The most distinctive feature of this site is an arginine on a target helix, which the starting binder approached from two of its own helices at once. It belongs to the ribonuclease P protein component from Bacillota bacterium, a basic protein that partners a catalytic RNA in tRNA maturation.

Target sequence: MKREQRLTRREDFRRVYRNGSIKFGRYLVVHLLPVTDGSTKVGISVSKKVGNAVVRNRVKRRLREIVRLNWEQLPERHYVVFGAKAKSRYASHQQLQADFHQLLKV
Starting binder, 86 residues: QKKKIKFFIKKLKKIAKKLKKLKKKSKKKKTKKKLEEALSFVQQIIAQLEQLLEEVEKGEDEETVEDKFEYLKDLVKDYIEEYLDQ

That arginine is R18 of the target. In the starting design, binder E37, F41 and Q44 on helix 2 and Y79 on helix 3 all touched it. Helix 3 of the binder also ran along target strand residues F24, V29 and H31, where Y71 and L72 packed. Around this core, binder acids faced target bases: D67 met K85, E70 and D74 met K49, and E82 met R10 and R14. Nothing here was measured: the structures are computed, and each reported effect rests on how a structure prediction model scored the interface. Each mutant was built on the current lead, which at first was the starting design.

### Q44N/A47K

The mutant Q44N/A47K was predicted to be helpful, and it became the current lead. Both edits lie on binder helix 2. Q44 had packed on target R18 and hydrogen-bonded to the backbone of G20. N44 kept both contacts and added hydrogen bonds to the backbone of Y17 and R18. K47, like A47, had no steady contact with the target. The shorter amide may suit this stretch of exposed backbone, though the two edits were not separated.

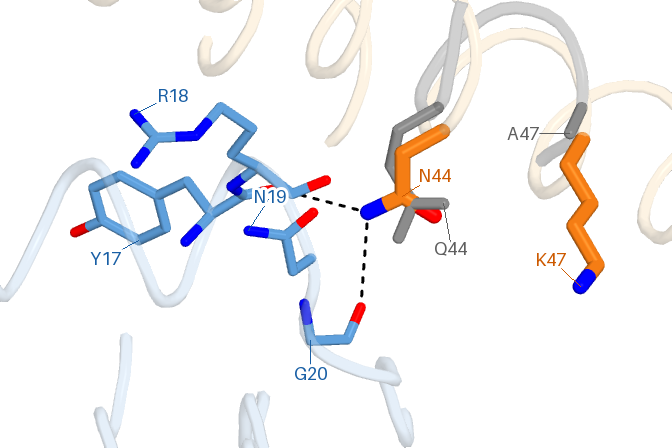
Close-up of Q44N and A47K near target Y17, R18, N19 and G20, with the old side chains in gray, the new ones in orange and the target in blue. The close-ups each come from a single predicted structure, whose polar contacts are dashed; only those that persist from model to model count as bonds in the text.

### L72I/L75E

L72I/L75E was expected to hurt badly, so the current lead stayed. Both positions are on binder helix 3. I72 still packed on target F24, as L72 had. L75 had packed on Y17, whereas E75 made only slight contact with Y17, I22 and H31. Y71 also shifted its packing, gaining I22 and losing H31. A likely reason is that a charged side chain is poorly suited to this largely nonpolar and aromatic surface.

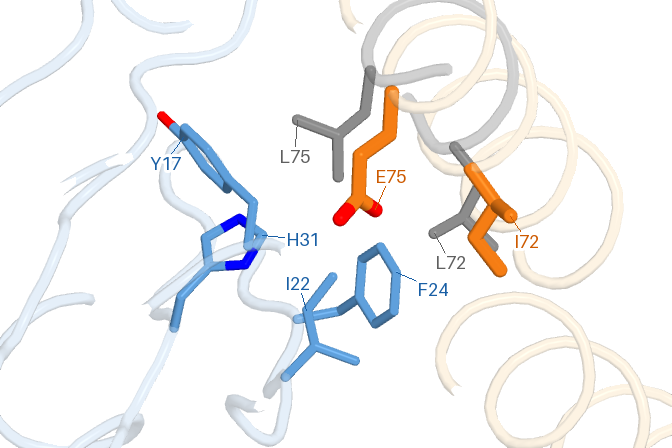
Close-up of L72I and L75E near target Y17, I22, F24 and H31.

### K68I/E82Y

With K68I/E82Y, predicted affinity was lower than for the current lead, which was kept. On binder helix 3, K68 had packed on target F24, and I68 did the same. Farther along the helix, E82 had formed a salt bridge with R10. Y82 instead packed on R14 and hydrogen-bonded to it. The tyrosine found a partner but brought no negative charge to a basic patch, which may account for the loss.

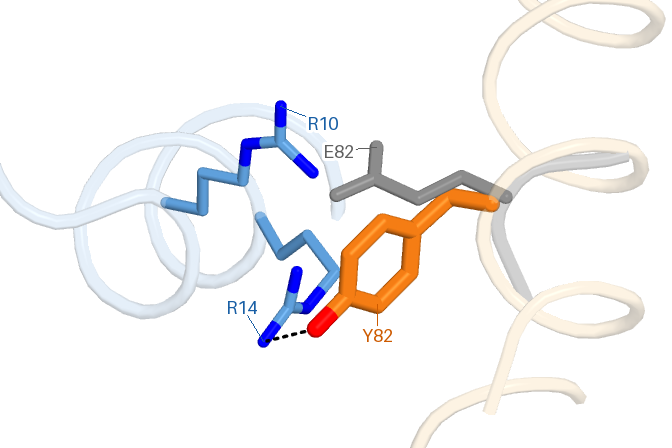
Close-up of E82Y near target R10 and R14.

### E70K/D74M

The mutant E70K/D74M scored below the current lead and was not carried forward. On binder helix 3, E70 and D74 had each formed a salt bridge with target K49. K70 had no steady contact, and M74 packed on S47 instead. Y79 also lost its packing on Y17. Removing both negative charges facing a lysine, and adding a positive one, plausibly weakened the predicted interface.

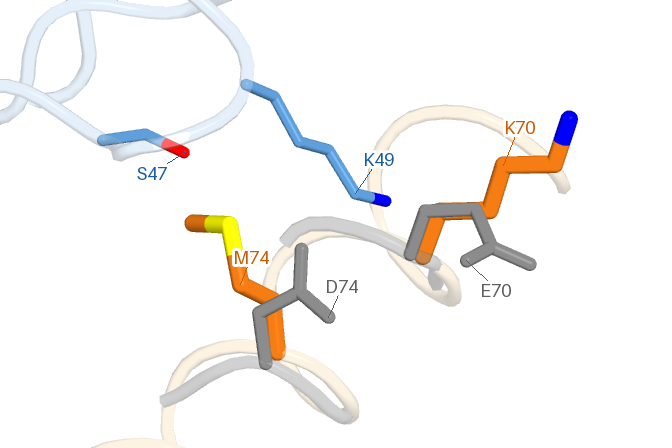
Close-up of E70K and D74M near target S47 and K49.

### D67L/D74N

D67L/D74N was predicted to be very harmful, and the current lead was unchanged. D67, on binder helix 3, had packed on target K85 and formed a salt bridge with it; L67 only grazed K87. N74 still packed on K49 and hydrogen-bonded to it, but the salt bridge made by D74 was gone. Y79 again lost its packing on Y17. Both edits removed a negative charge beside a lysine, a probable reason for the drop, although their shares cannot be divided.

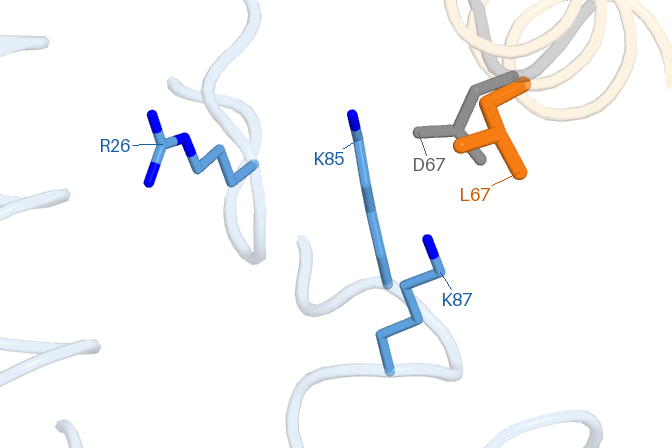
Close-up of D67L near target R26, K85 and K87.

### E37R/F41Q

Predicted affinity was far lower for E37R/F41Q, and the current lead stood. On binder helix 2, E37 had packed on target R18 and formed a salt bridge with it, while lying close to the like-charged E11. R37 reversed this arrangement: it paired with E11 and now sat near R18 with the same charge. F41 had packed on Y17 and R18, but Q41 packed only on R18. The lost aromatic packing and the new like-charge contact could both have contributed.

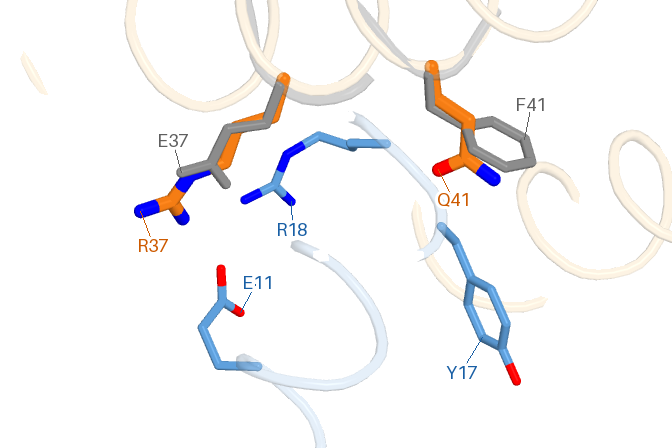
Close-up of E37R and F41Q near target E11, Y17 and R18.

### E70D/L75M

E70D/L75M was predicted to be harmless, scoring about level with the current lead, which was retained. On binder helix 3, D70 lost the salt bridge that E70 had made with target K49. M75 packed on Y17, as L75 had, and also on I22 and H31. Y79 lost its packing on R14 and Y17. The broader nonpolar contact of methionine may have offset the losses, but the paired edits leave this open.

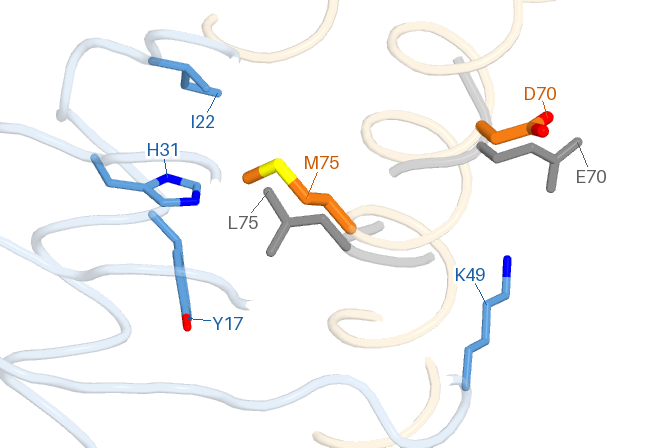
Close-up of E70D and L75M near target Y17, I22, H31 and K49.

### E37A/Y71D

The mutant E37A/Y71D was expected to hurt by a wide margin and was not carried forward. A37, on binder helix 2, packed on target R14 and lost E37's salt bridge with R18. On helix 3, Y71 had packed on F24, V29, H31 and K85 and hydrogen-bonded to H31. D71 kept only F24 and K85, adding a salt bridge with K85 while D67 lost its own. The pose shifted, and L75 moved from Y17 to I22 and H31. Aspartate probably could not replace the aromatic surface of tyrosine.

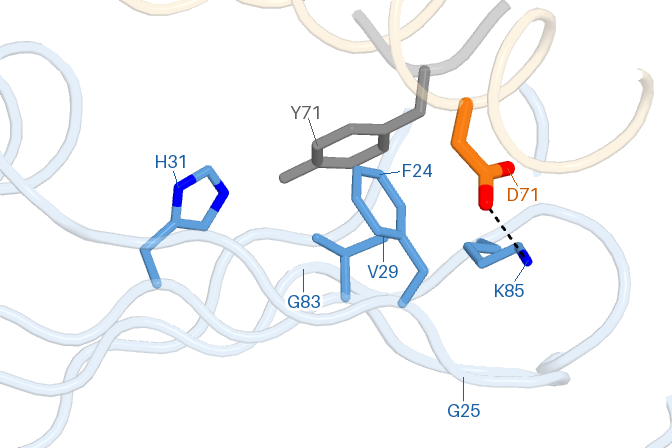
Close-up of Y71D near target F24, G25, V29, H31, G83 and K85.

### Y79F/E82D

Y79F/E82D scored neither clearly above nor below the current lead, so the lead remained. Both residues are on binder helix 3. Y79 had packed on target R14 and Y17, while F79 had no steady contact. D82 kept the salt bridge that E82 had made with R10 and gained one with R14, and L75 added packing on H31. Stronger charge pairing may have balanced the lost tyrosine contacts.

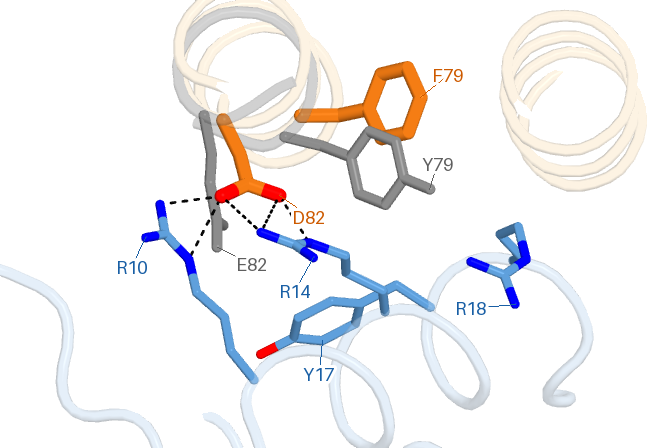
Close-up of Y79F and E82D near target R10, R14, Y17 and R18.

### E37Y/Y71D

E37Y/Y71D was predicted to be harmful, though less so than E37A/Y71D, and the current lead was kept. Y37, on binder helix 2, lost the salt bridge with target R18 but packed on E11, R14, R15 and R18 and hydrogen-bonded to E11. D71, on helix 3, kept packing on F24, V29 and K85 and paired with K85, but lost H31. The pose shifted again, and F41 no longer packed on R18. With Y71D in both mutants, tyrosine was modelled as better than alanine at position 37, plausibly because of its larger contact surface.

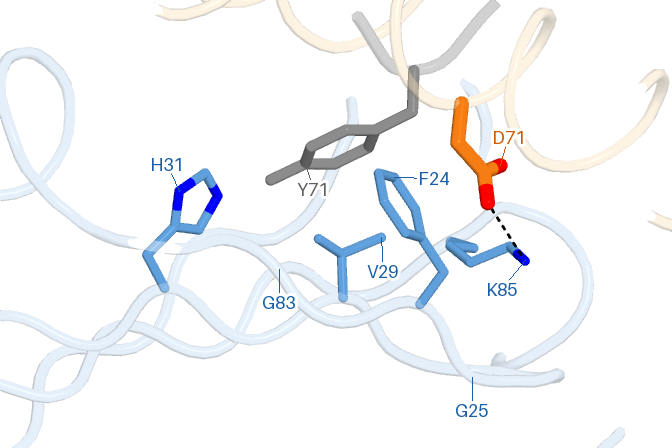
Close-up of Y71D in the E37Y/Y71D mutant, near target F24, G25, V29, H31, G83 and K85.

### Y71R/E82V

Y71R/E82V scored far below the current lead, which stayed in place. The model gave no dependable placement for either new side chain, so the contacts cannot explain the result in detail. Before the edits, Y71 on binder helix 3 had packed on target F24, V29, H31 and K85, and E82 had formed a salt bridge with R10. A positive charge near K85 and an uncharged residue near R10 would both be expected to fit poorly.

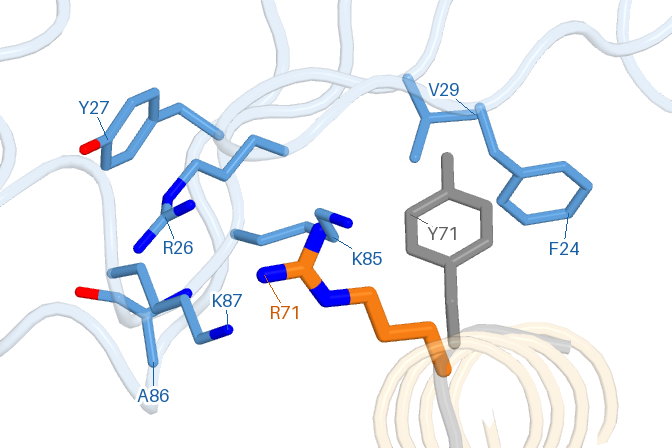
Close-up of Y71R laid onto the earlier design's pose, near target F24, R26, Y27, V29, K85, A86 and K87.

### L72R/E82A

The mutant L72R/E82A was predicted to be strongly harmful, leaving the current lead as it was. On binder helix 3, R72 still packed on target F24, as L72 had. A82 made only slight contact with R10 and R14, losing the salt bridge of E82. On helix 2, N44 lost its packing on R18 and its hydrogen bond to the backbone of G20, and Q48 left I22. Losing a negative charge while adding a positive one probably suited this basic target badly.

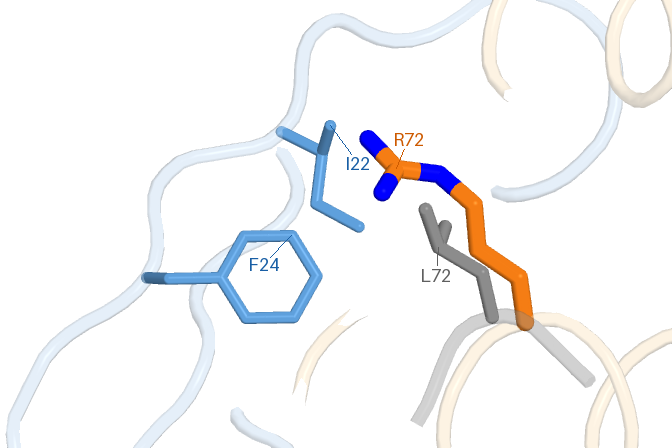
Close-up of L72R near target I22 and F24.

### E63R/Y71M

For E63R/Y71M, predicted affinity was much lower, and the current lead was retained. E63, near the start of binder helix 3, had formed a salt bridge with target K87; R63 had no steady contact. M71 packed on F24 and K85 but lost V29, H31 and the hydrogen bond to H31 that Y71 had made. D67 also lost its salt bridge with K85, and F41 its packing on R18. Methionine is nonpolar but lacks tyrosine's ring and hydroxyl, which may explain part of the drop.

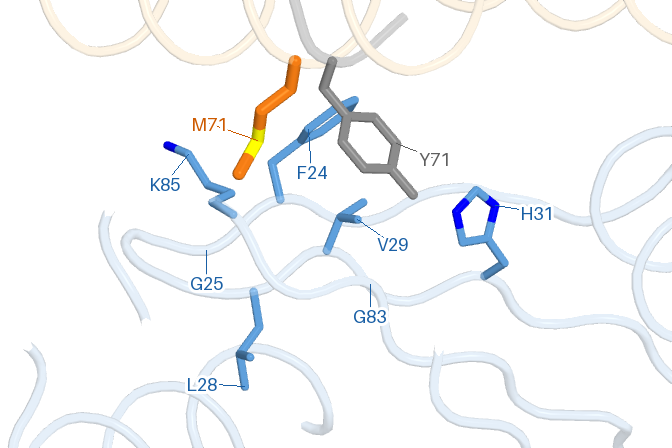
Close-up of Y71M near target F24, G25, L28, V29, H31, G83 and K85.

### E37W/N44D

E37W/N44D was expected to hurt severely, and the current lead did not change. Both edits are on binder helix 2. W37 packed on target E11 and R18 but had no salt bridge. D44 only brushed R18, losing N44's hydrogen bonds to the backbone of Y17, R18 and G20. The backbones of binder D78 and Y79 gained hydrogen bonds to R10 and R14, evidently too little to compensate. The loss of the amide's contacts is a plausible cause, though W37 may share it.

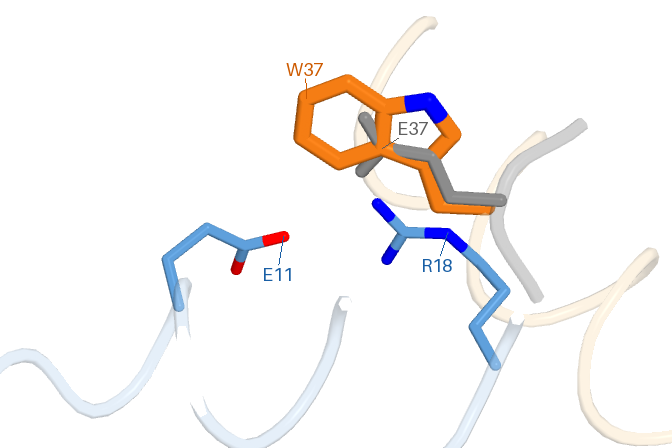
Close-up of E37W near target E11 and R18.

### Q48N/E82D

Q48N/E82D scored above the current lead and replaced it. On binder helix 2, N48 packed on target I22, just as Q48 had. On helix 3, D82 held E82's salt bridge with R10, added one with R14, and gained a hydrogen bond from its own backbone to R10. Y79 gained a hydrogen bond to R18, Q86 one to R14, and L75 packing on H31. The fuller pairing with two arginines may have helped, but E82D had been neutral alongside Y79F, so it cannot be given sole credit.

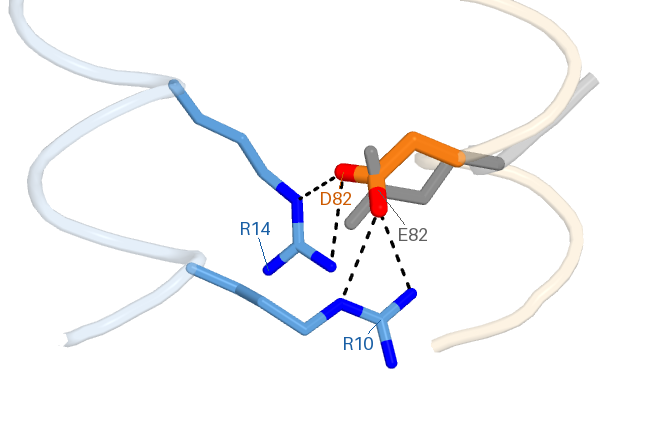
Close-up of E82D near target R10 and R14.

### E37F/D82N

E37F/D82N was predicted to be harmful against the new lead, which was kept. F37, on binder helix 2, packed on target R18 without E37's salt bridge. N82, on helix 3, hydrogen-bonded to R10 but lost D82's salt bridges with R10 and R14. Y79 lost its contacts with Y17 and R18. Both edits removed a negative charge facing arginine, a likely reason for the lower score.

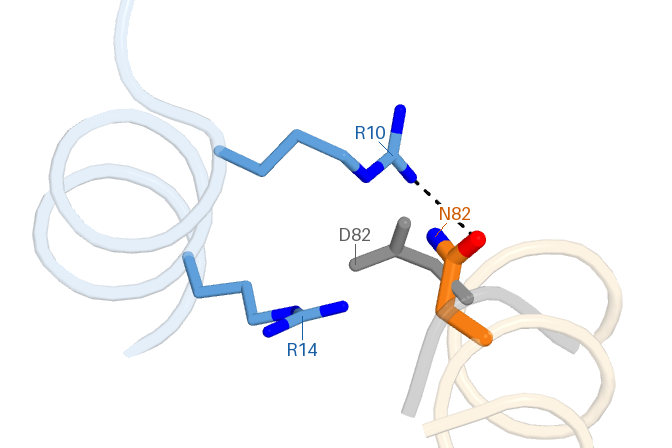
Close-up of D82N near target R10 and R14.

### N48H/Y79R

The mutant N48H/Y79R was expected to make little difference, and the current lead remained. H48, on binder helix 2, packed on target S21 and I22 and hydrogen-bonded to the backbone of I22. On helix 3, R79 packed only on Y17, losing Y79's contacts with R14 and R18. Y83 gained contacts with R14, while E63 lost its salt bridge with K87. These gains and losses may have roughly cancelled.

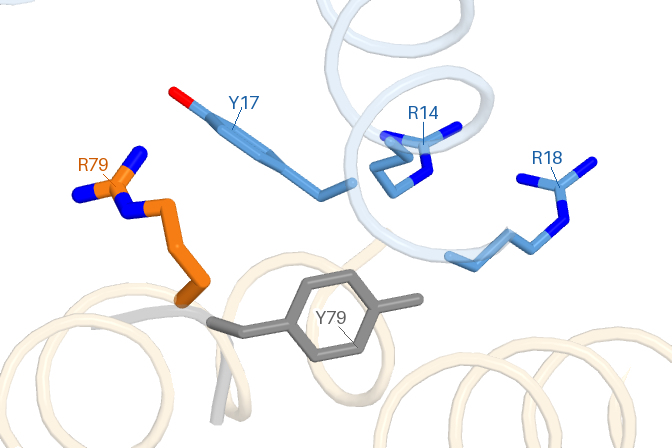
Close-up of Y79R near target R14, Y17 and R18.

### Y83L/Q86D

Y83L/Q86D was predicted to be harmless, with no clear gain, so the current lead was left as it was. Near the end of binder helix 3, L83 packed on target R14, where Y83 had made no steady contact. In the loop beyond, D86 replaced Q86's hydrogen bond to R14 with a salt bridge and kept the packing. N44 lost its hydrogen bond to the backbone of R18, and L75 its packing on H31, which may have offset the new charge pairing.

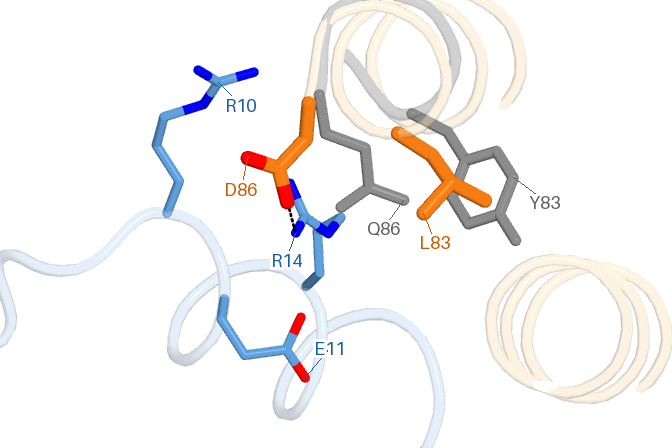
Close-up of Y83L and Q86D near target R10, E11 and R14.

### The best design

The overall best was the Q48N/E82D mutant, which also carried Q44N and A47K. It was predicted to be better than the starting design, with a confidently modelled interface. Whether it binds in reality is unknown.

Final binder: QKKKIKFFIKKLKKIAKKLKKLKKKSKKKKTKKKLEEALSFVQNIIKNLEQLLEEVEKGEDEETVEDKFEYLKDLVKDYIEDYLDQ

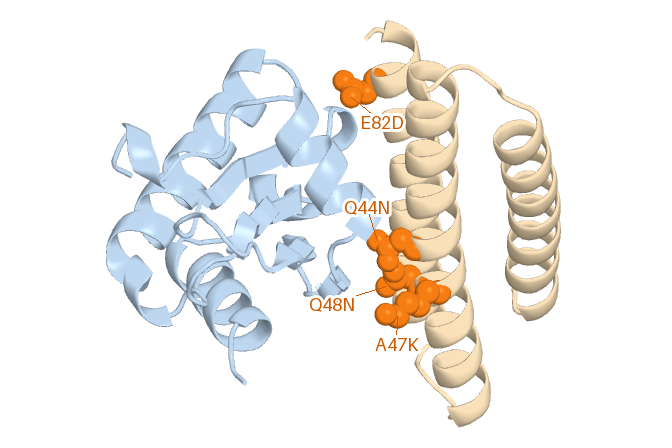
The whole final complex, with the target in pale blue, the binder in pale orange and the side chains that differ from the start as orange spheres.

### What this target favors

The predictions favored a binder with an aromatic and nonpolar core ringed by negative charge. At position 71, tyrosine served F24, V29 and H31; aspartate, arginine and methionine all appeared in losing mutants, always with a second edit. Position 75 called for a nonpolar side chain: leucine worked, methionine was tolerated, and glutamate came with a large loss. Leucine at 72 and phenylalanine at 41 remained the safer choices, though their replacements were tested only in pairs.

Acids suited the basic rim. Position 82 favored aspartate or glutamate facing R10 and R14, and every mutant with a neutral residue there lost. D67 and D74 were best left facing K85 and K49, while E70 seemed less critical. E37 beside R18 outlasted arginine, alanine, tyrosine, tryptophan and phenylalanine, again only in paired tests.

At position 44, asparagine matched the exposed backbone of Y17, R18 and G20, whereas aspartate lost those bonds. Positions 48 and 79 looked more tolerant. The main things to avoid were positive charge near the target's lysines and arginines, and charge in place of the nonpolar contact at 75.